Editing a Minibinder Against Nickel Superoxide Dismutase

The target is nickel superoxide dismutase from Actinomycetota: MKISSAVSSVFKNAIEPKSVAFAHCDLPCGVYDPAQAKIEALSVKATMEKYAASSDVDFKSRAVAIKEERSELVKHHLWVLWTDYFKAPHFEAYPQLNALFNEATKLAGAGGTKGTNDVAVADKLIAKIDEIAEIFWATKKA

The starting design is a 77-residue minibinder: GARERRKMRAFVEENFVVLARLFNRDVEIDEIEEMTEREFRRRVERIFGRNFPFMSPREVRLMAEVFVEVVFERANQ

Backbone model:
Amino acid sequence: MKISSAVSSVFKNAIEPKSVAFAHCDLPCGVYDPAQAKIEALSVKATMEKYAASSDVDFKSRAVAIKEERSELVKHHLWVLWTDYFKAPHFEAYPQLNALFNEATKLAGAGGTKGTNDVAVADKLIAKIDEIAEIFWATKKA
Amino acid sequence: GARERRKMRAFVEENFVVLARLFNRDVEIDEIEEMTEREFRRRVERIFGRNFPFMSPREVRLMAEVFVEVVFERANQ
């Protein structure tokens, strides 16, 4: 039994860029997506939770290694947006944007999720990523 | 159990856009219409398993089941 077109519409509505999809894509679709940073940050949070729930020393060691790797991937995906997607007019329109990226980078670094298993730090990182994502989608609408 | 499913439902609904974009990274929207429901469920499970590697297969199956359920509910609205 084939999936209905109503199902594909659910995906279209959830993922559609607000302004670019109707005329043409100024950038390759799928190259820049803040969801990539968020997926890695959610992985960091979930790994911290599993670390806290385990008494297995070997598992906890692997969880820390995964958390650190995923924390680096968060920074990578943020930096792609910071250096490649956002241009001078965006930083002029959103003067807080450089500070948001700097703060998110620190939250994902050695003083943040790389160096701690504190879930509250992951929640702060996710909140900063959400702020950056809001700006990203606002620039797509323009 | 029921409590675990309720927690997963809240997670999926809260992060629906992120999960949908994760799926669309690998599967074009028009491609979805060519799938059977069984193929769609398997593809969701596979994609989620690759992107949440520390989740158990059971947790991945539950997340996929809940995600598909939410998709179908929204499609009926």
């Amino acid at each position: 039994m084939k999936i209905s077109s109503a199902v594909s519409s659910v995906f279209k509505n959830a993922i559609e860029p607000k302004s670019v999809a109707f005329a043409h894509c100024d950038l390759p679709c799928g190259v820049y997506d803040p969801a990539q940073a968020k997926i890695e940050a959610l992985s960091v949070k979930a790994t911290m939770e599993k670390y806290a729930a385990s008494s297995d020393v070997d598992f906890k060691s692997r969880a820390v290694a995964i958390k650190e790797e995923r924390s680096e991937l968060v920074k990578h995906h943020l930096w792609v947006l910071w250096t490649d997607y956002f241009k001078a007019p965006h930083f002029e329109a959103y003067p807080q944007l450089n500070a948001l990226f700097n703060e998110a980078t620190k939250l994902a670094g050695a003083g943040g999720t790389k160096g701690t298993n504190d879930v509250a730090v992951a929640d702060k990182l996710i909140a900063k990523i959400d702020e950056i994502a809001e700006i990203f989608w606002a620039t797509k609408k323009a | 159990g029921a409590r675990e499913r309720r927690k997963m439902r809240a997670f999926v609904e809260e992060n629906f856009v992120v999960l949908a974009r994760l799926f669309n990274r690998d599967v074009e929207i028009d491609e979805i219409e060519e799938m059977t429901e069984r193929e769609f469920r398997r593809r969701v499970e596979r994609i989620f398993g690759r992107n949440f590697p520390f989740m158990s297969p059971r947790e991945v199956r539950l997340m996929a089941e809940v995600f598909v359920e939410v998709v179908f509910e929204r499609a009926n609205q």

Every structure and binding effect here is a computed prediction, and none has been measured.

Problem: Would N24E, in the binder's first helix, hurt how the starting design sticks to the target?

Solution: No, it likely has no real effect. Binder N24 rests against target I15. Glutamate brings a charge to this nonpolar neighbor, but the mutant cannot be placed reliably, so its contacts are unknown. The starting design remains the current lead.

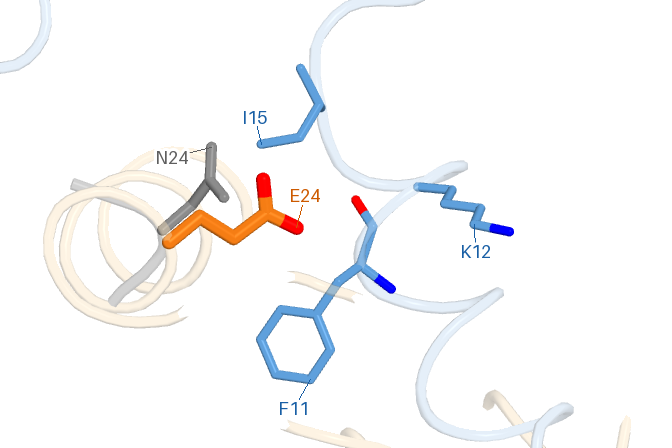
N24E beside target F11, K12 and I15, with the old side chain gray, the new one orange and target residues blue. Dashes in these pictures mark polar contacts in a single prediction; the text follows the consensus of the predictions, so the two can differ.

Problem: How does predicted affinity change with F23W, R25L and F72V together?

Solution: It holds steady. In the current lead, binder F23 lies against target F11, binder R25 grazes target Q36, and binder F72 covers target I3 and V7. The mutant's placement is uncertain, so contacts cannot explain the tie. We keep none of these edits.

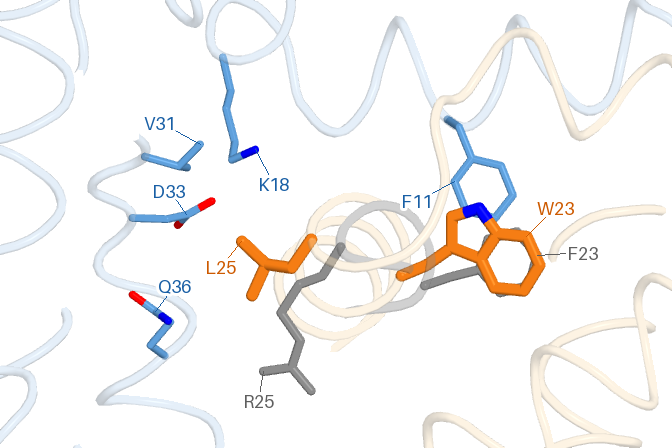
R25L and F23W with target F11, V31, D33 and Q36.

Problem: What is your verdict on N24T, I29V and P57D: a help, a hindrance, or neither?

Solution: Neither, by prediction. Binder position 24 trades target I15 for F11. In helix 2, the shorter V29 keeps target S8 and K12 but no longer reaches F11 or I15. Position 57 has no lasting target contact either way. Gain and loss may cancel, and the current lead stands.

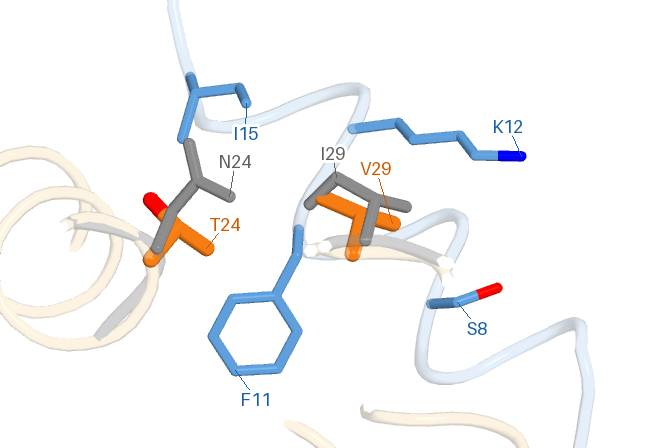
I29V and N24T with target S8, F11, K12 and I15.

Problem: How would you describe the impact of V18E, M35L and F72Y on binding?

Solution: Negligible, most likely. Binder E18 keeps valine's contacts with target K38 and I39, reaches A35 and forms a salt bridge with K38. It also sits near the like charge of target D130, which may offset that attraction. Binder L35 retains its backbone hydrogen bond to target I3, and Y72 still covers target I3 and V7. Binder N15 and F52 pick up target L42. The edits are dropped.

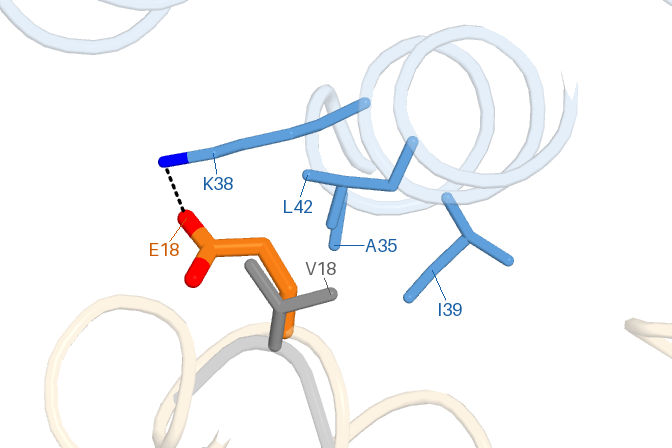
V18E with target A35, K38, I39 and L42.

Problem: Does L22A make this a weaker binder?

Solution: No, it is predicted to make a far stronger one. Binder position 22, in helix 1, touches target I39 as either leucine or alanine. With alanine, binder N51 also reaches target I39, while binder N15 and F52 meet target L42. Leucine's bulk may have kept the surfaces from settling together, although the L42 contacts also appeared in the previous mutant without benefit. The L22A mutant becomes the current lead.

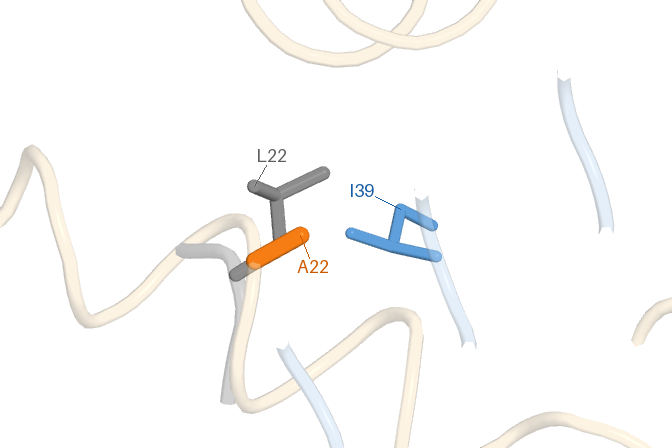
L22A beside target I39.

Problem: Would E39Q, in the binder's third helix, hurt its hold on the target?

Solution: No, probably no real effect. Neither side chain makes a lasting target contact, so removing the charge plausibly changes little at the interface. We keep E39.

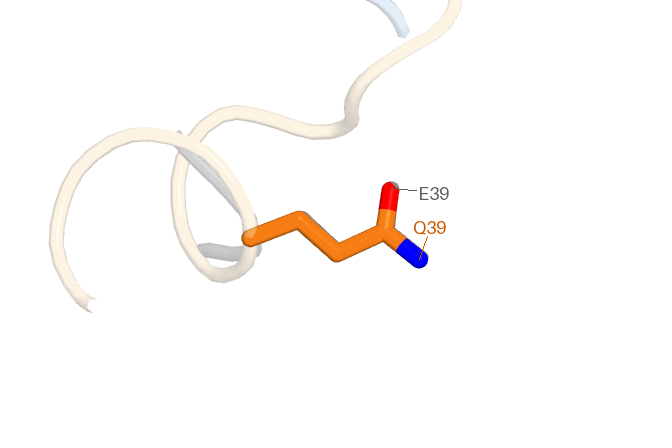
E39Q, with no target residue near enough to draw.

Problem: What happens to predicted affinity with R21A, R25F and E37K?

Solution: It falls sharply. Binder R21 hydrogen-bonds to the backbone of target I15, lies against I15, A35 and W137, and pairs with the charge of D33. Alanine only brushes target I15 and I39. Binder F25 finds target I39 and L42 but gives up arginine's own salt bridge to D33. Binder K37 lacks the backbone hydrogen bond that E37 makes with target M1. Any of these losses could contribute, and the current lead stands.

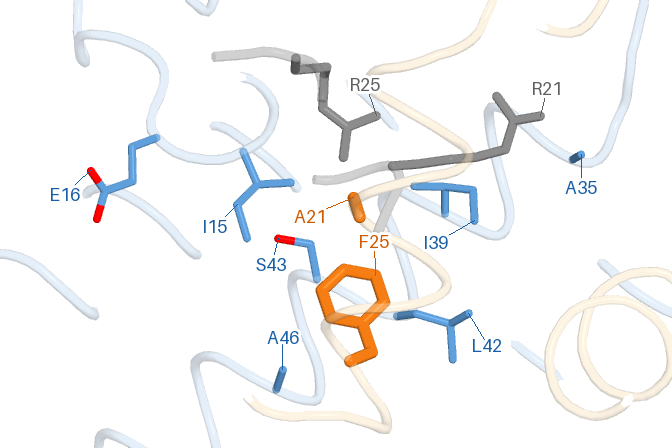
R21A and R25F with target I15, A35, I39 and L42.

Problem: Are N15M, N51F and A75F together a help, a hindrance, or neither?

Solution: A large hindrance, as modelled. In the current lead, binder N15 touches target L42, and binder N51 meets target I39 while its backbone hydrogen-bonds to S43. Binder A75, in helix 4, nestles against target A6 and V7. Larger side chains may crowd these sites, but no dependable pose shows whether they do. The edits are discarded.

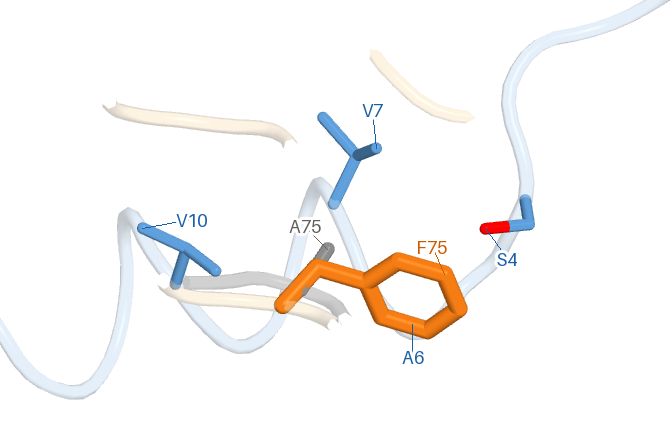
A75F, laid onto the earlier design's pose, with target S4, A6, V7 and V10.

Problem: What impact would you expect from the binder edits F11T, F16M and R74Y?

Solution: Strongly negative, most likely. Binder F11 rests on target L42, binder F16 on target V10 and A14, and binder R74 on target V10. Removing the helix 1 rings could cost nonpolar packing or disturb the binder's fold, but the mutant's position is unresolved. The current lead stays.

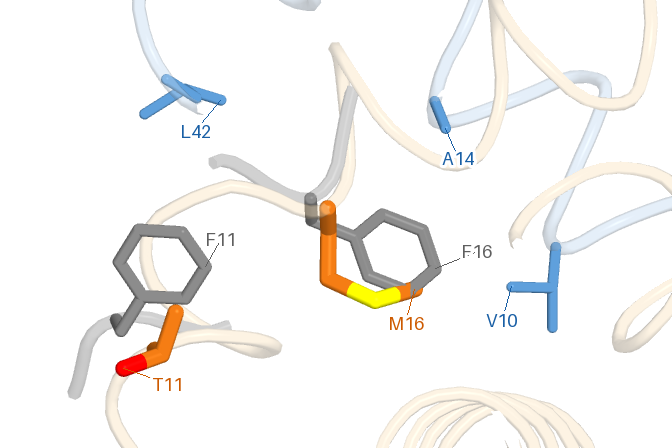
F16M and F11T with target V10, A14 and L42.

Problem: Do F11A, T36A and F72Y weaken this binder?

Solution: Yes, it is predicted to be much weaker. No reliable complex emerges. Binder T36 only skims target M1, K2 and I3, and F72Y appeared earlier in a neutral combination. Suspicion therefore falls on losing the ring of binder F11, next to target L42, though that edit is not isolated. Nothing carries forward.

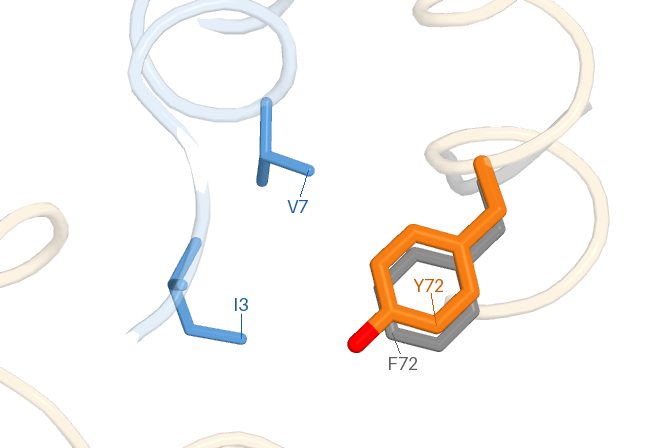
F72Y with target I3 and V7.

Problem: Would F16N, I29R and F52G hurt how this binder sticks?

Solution: Yes, they are predicted to hurt badly. Binder F16 covers target V10 and A14, binder I29 lies among target S8, F11, K12 and I15, and binder F52 reaches from a loop to target I39, L42 and S43. Each edit removes a hydrophobic side chain, and arginine could also repel target K12. With the mutant's placement in doubt, these remain inferences. We keep the current lead.

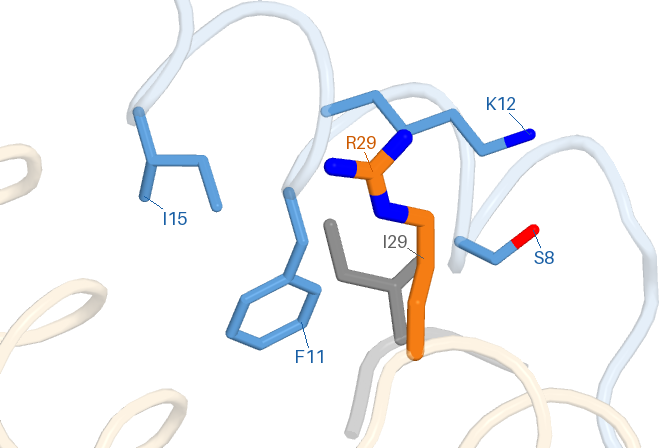
I29R, laid onto the earlier design's pose, with target S8, F11, K12 and I15.

Problem: Can you describe the change in predicted affinity from E34Q?

Solution: Predicted affinity holds steady. Binder E34, in helix 2, forms a salt bridge with target K2, which neutral glutamine hardly touches. That charge pair apparently adds little, perhaps because water competes for it. We keep E34.

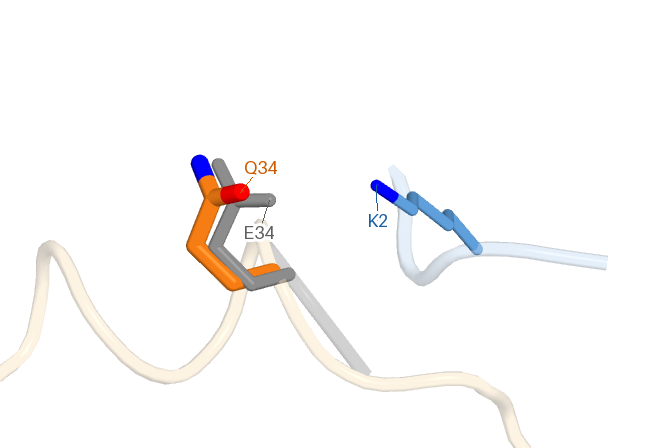
E34Q beside target K2.

Problem: What is your verdict on the binder edits F11Y, L19F and N51G?

Solution: A major hindrance, by prediction. Binder position 11 gains a hydroxyl beside target L42, position 19 grows where it grazed target I39, and position 51 loses the side chain that met I39. Glycine could also loosen helix 3. No trustworthy pose separates these possibilities, and the edits are dropped.

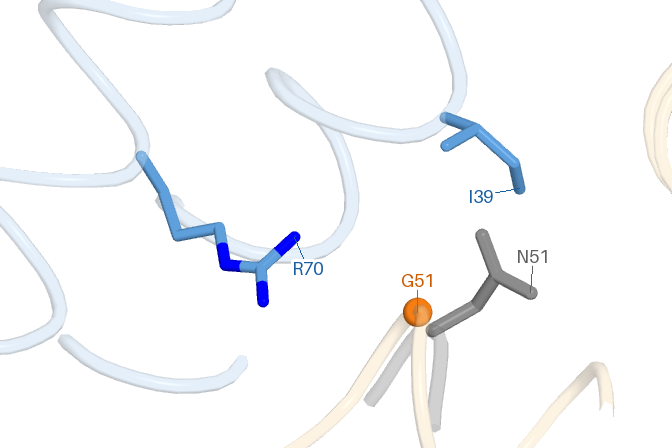
N51G with target I39 and R70.

Problem: How would you describe the impact of R21L, E33K and N51S?

Solution: Very negative, most likely. Binder L21 still meets target I15 and A35, but its side chain can form neither arginine's hydrogen bond to I15 nor its salt bridge to D33. Binder K33 touches target S8 without glutamate's hydrogen bond, and binder S51 scarcely reaches target I39 and S43. Nonpolar contact alone may not replace R21, though the other edits could be responsible. The current lead stands.

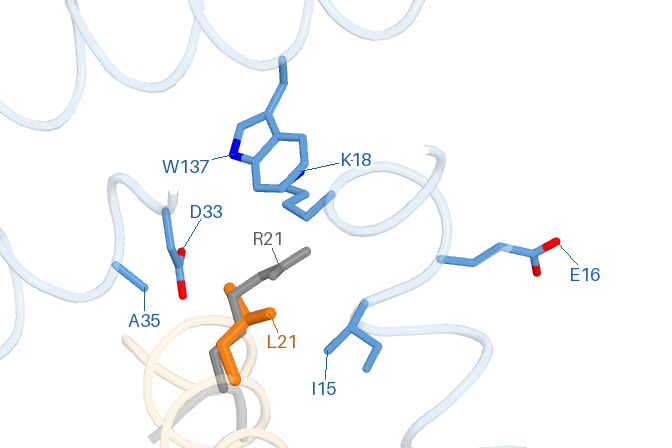
R21L with target I15, K18, D33, A35 and W137.

Problem: Does N51H make this a weaker binder?

Solution: No, predicted binding is essentially unchanged. Binder H51 preserves the contact with target I39 and the backbone hydrogen bond to S43, and adds a hydrogen bond to E40. A new hydrogen bond need not pay, since both partners must give up bonds to water. The current lead keeps N51.

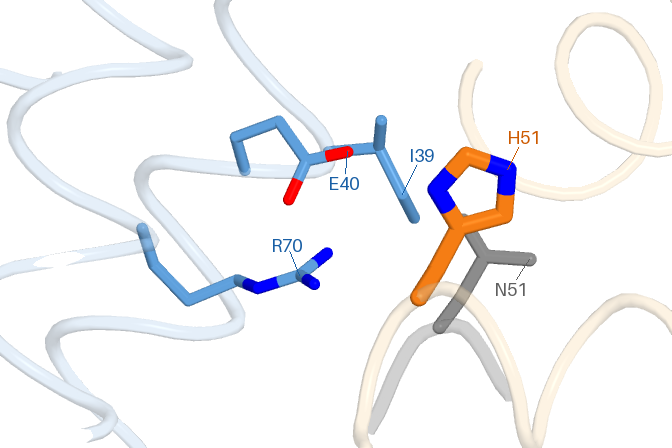
N51H with target I39, E40 and R70.

Problem: Would R25Q, I32V and P53H hurt the binder's grip?

Solution: Yes, the predicted harm is large. Binder Q25 loses the salt bridge to target D33, and the shorter V32 keeps target I3 but lets go of F11. Binder H53 gains a hydrogen bond to target R70, yet its neighbors suffer: binder N51 loses its bond to target S43, and binder F52 leaves target L42. Replacing proline may reshape this loop. We discard the edits.

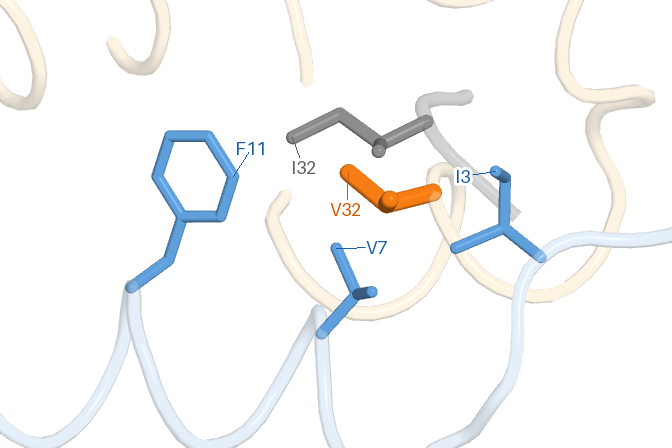
I32V with target I3, V7 and F11.

Problem: How does predicted affinity respond to V17L, A22L and I32L?

Solution: It falls steeply. Binder L17 leans on target A14, which binder F16 loses, and binder L32 adds target S8 to I3 and F11. Binder R21 loses some packing against target D33 and A35. A22L undoes the earlier helpful edit beside target I39, making it the natural suspect, though the others may contribute. The current lead keeps A22.

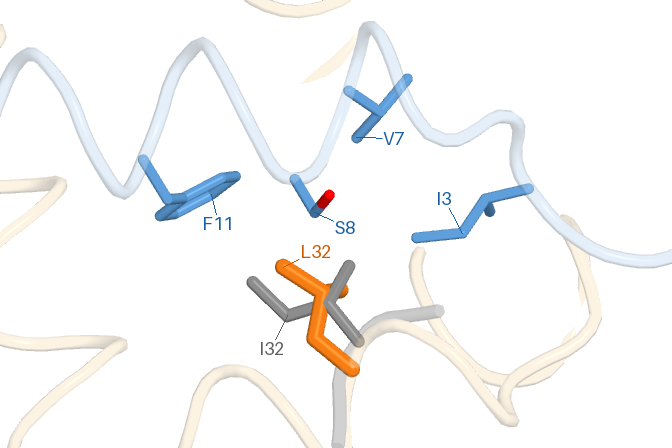
I32L with target I3, V7, S8 and F11.

Problem: Are N24V, N51H and F54I a help, a hindrance, or neither?

Solution: A large help, as computed. Binder V24 leaves target I15 for F11 and L27, nonpolar partners that suit valine, and neighboring R25 gains a hydrogen bond to the backbone of target V31. Binder H51 again bonds to target E40. In the loop, binder I54 keeps target T47, K50, F59, A63 and I66, exchanging R62 for A46. Since N51H alone was neutral, the gain probably involves V24, I54 or the combination. This mutant becomes the current lead.

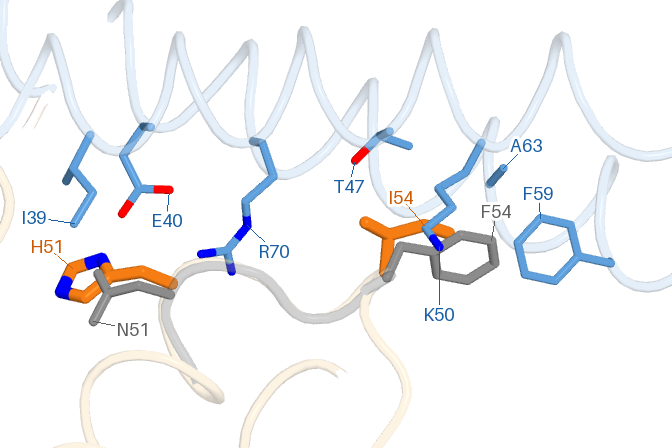
F54I and N51H with target I39, E40, T47, K50, F59 and A63.

Problem: What impact would you expect from E34W, F52Q and I54Q?

Solution: Strongly negative, most likely. Binder E34 now holds target K2 through a backbone hydrogen bond, which tryptophan could in principle keep. Binder F52 and I54 cover a largely nonpolar surface including target I39, L42, F59 and I66, where polar glutamines seem a poor fit. The mutant cannot be placed reliably enough to check this, and the edits are dropped.

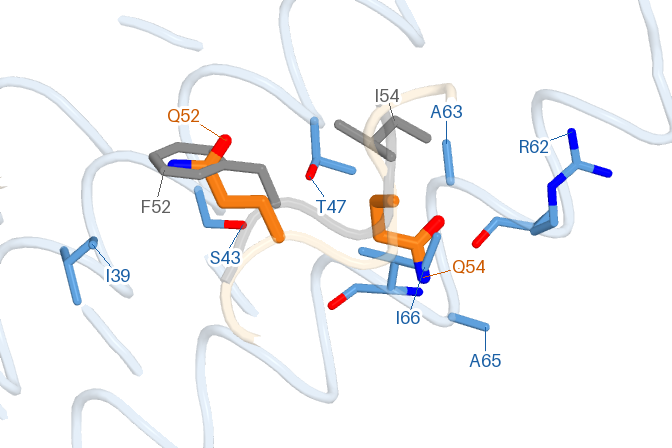
I54Q and F52Q, laid onto the earlier design's pose, with target I39, S43, T47, A63 and I66.

The best design overall carries L22A, N24V, N51H and F54I. It is predicted to bind far better than the start, and its interface is modelled with confidence: GARERRKMRAFVEENFVVLARAFVRDVEIDEIEEMTEREFRRRVERIFGRHFPIMSPREVRLMAEVFVEVVFERANQ

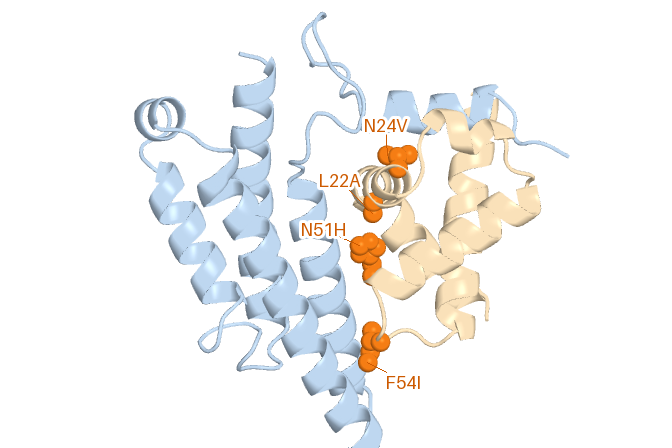
The whole final complex, target pale blue and binder pale orange, with side chains that differ from the start as orange spheres.

What, then, does this target want? The predictions favor hydrophobic cover for its N-terminal stretch. Binder F23, V24, I29, I32, F40, F67 and V71 surround target F11, while binder F16, F72 and A75 cover target I3, A6, V7 and V10 between them. Backbone hydrogen bonds from binder M35 and E37 hold target I3 and M1.

Along the target helix bearing I39 and L42, the predictions favor a small side chain at binder position 22, the only gain traced to a single edit. Beyond it they favor a hydrophobic binder loop of F52, P53 and I54, with asparagine or histidine at 51. They also favor keeping binder R21 and R25, which offer charge and hydrogen bonds around target I15, V31, D33 and Q36. The charges of binder E34 and E39 each appear dispensable.

The predictions argue against restoring leucine at binder position 22. Less certainly, because these edits came in groups, they argue against replacing either arginine, altering binder F11, enlarging A75, or putting polar residues or glycine at 16, 29, 52 or 54.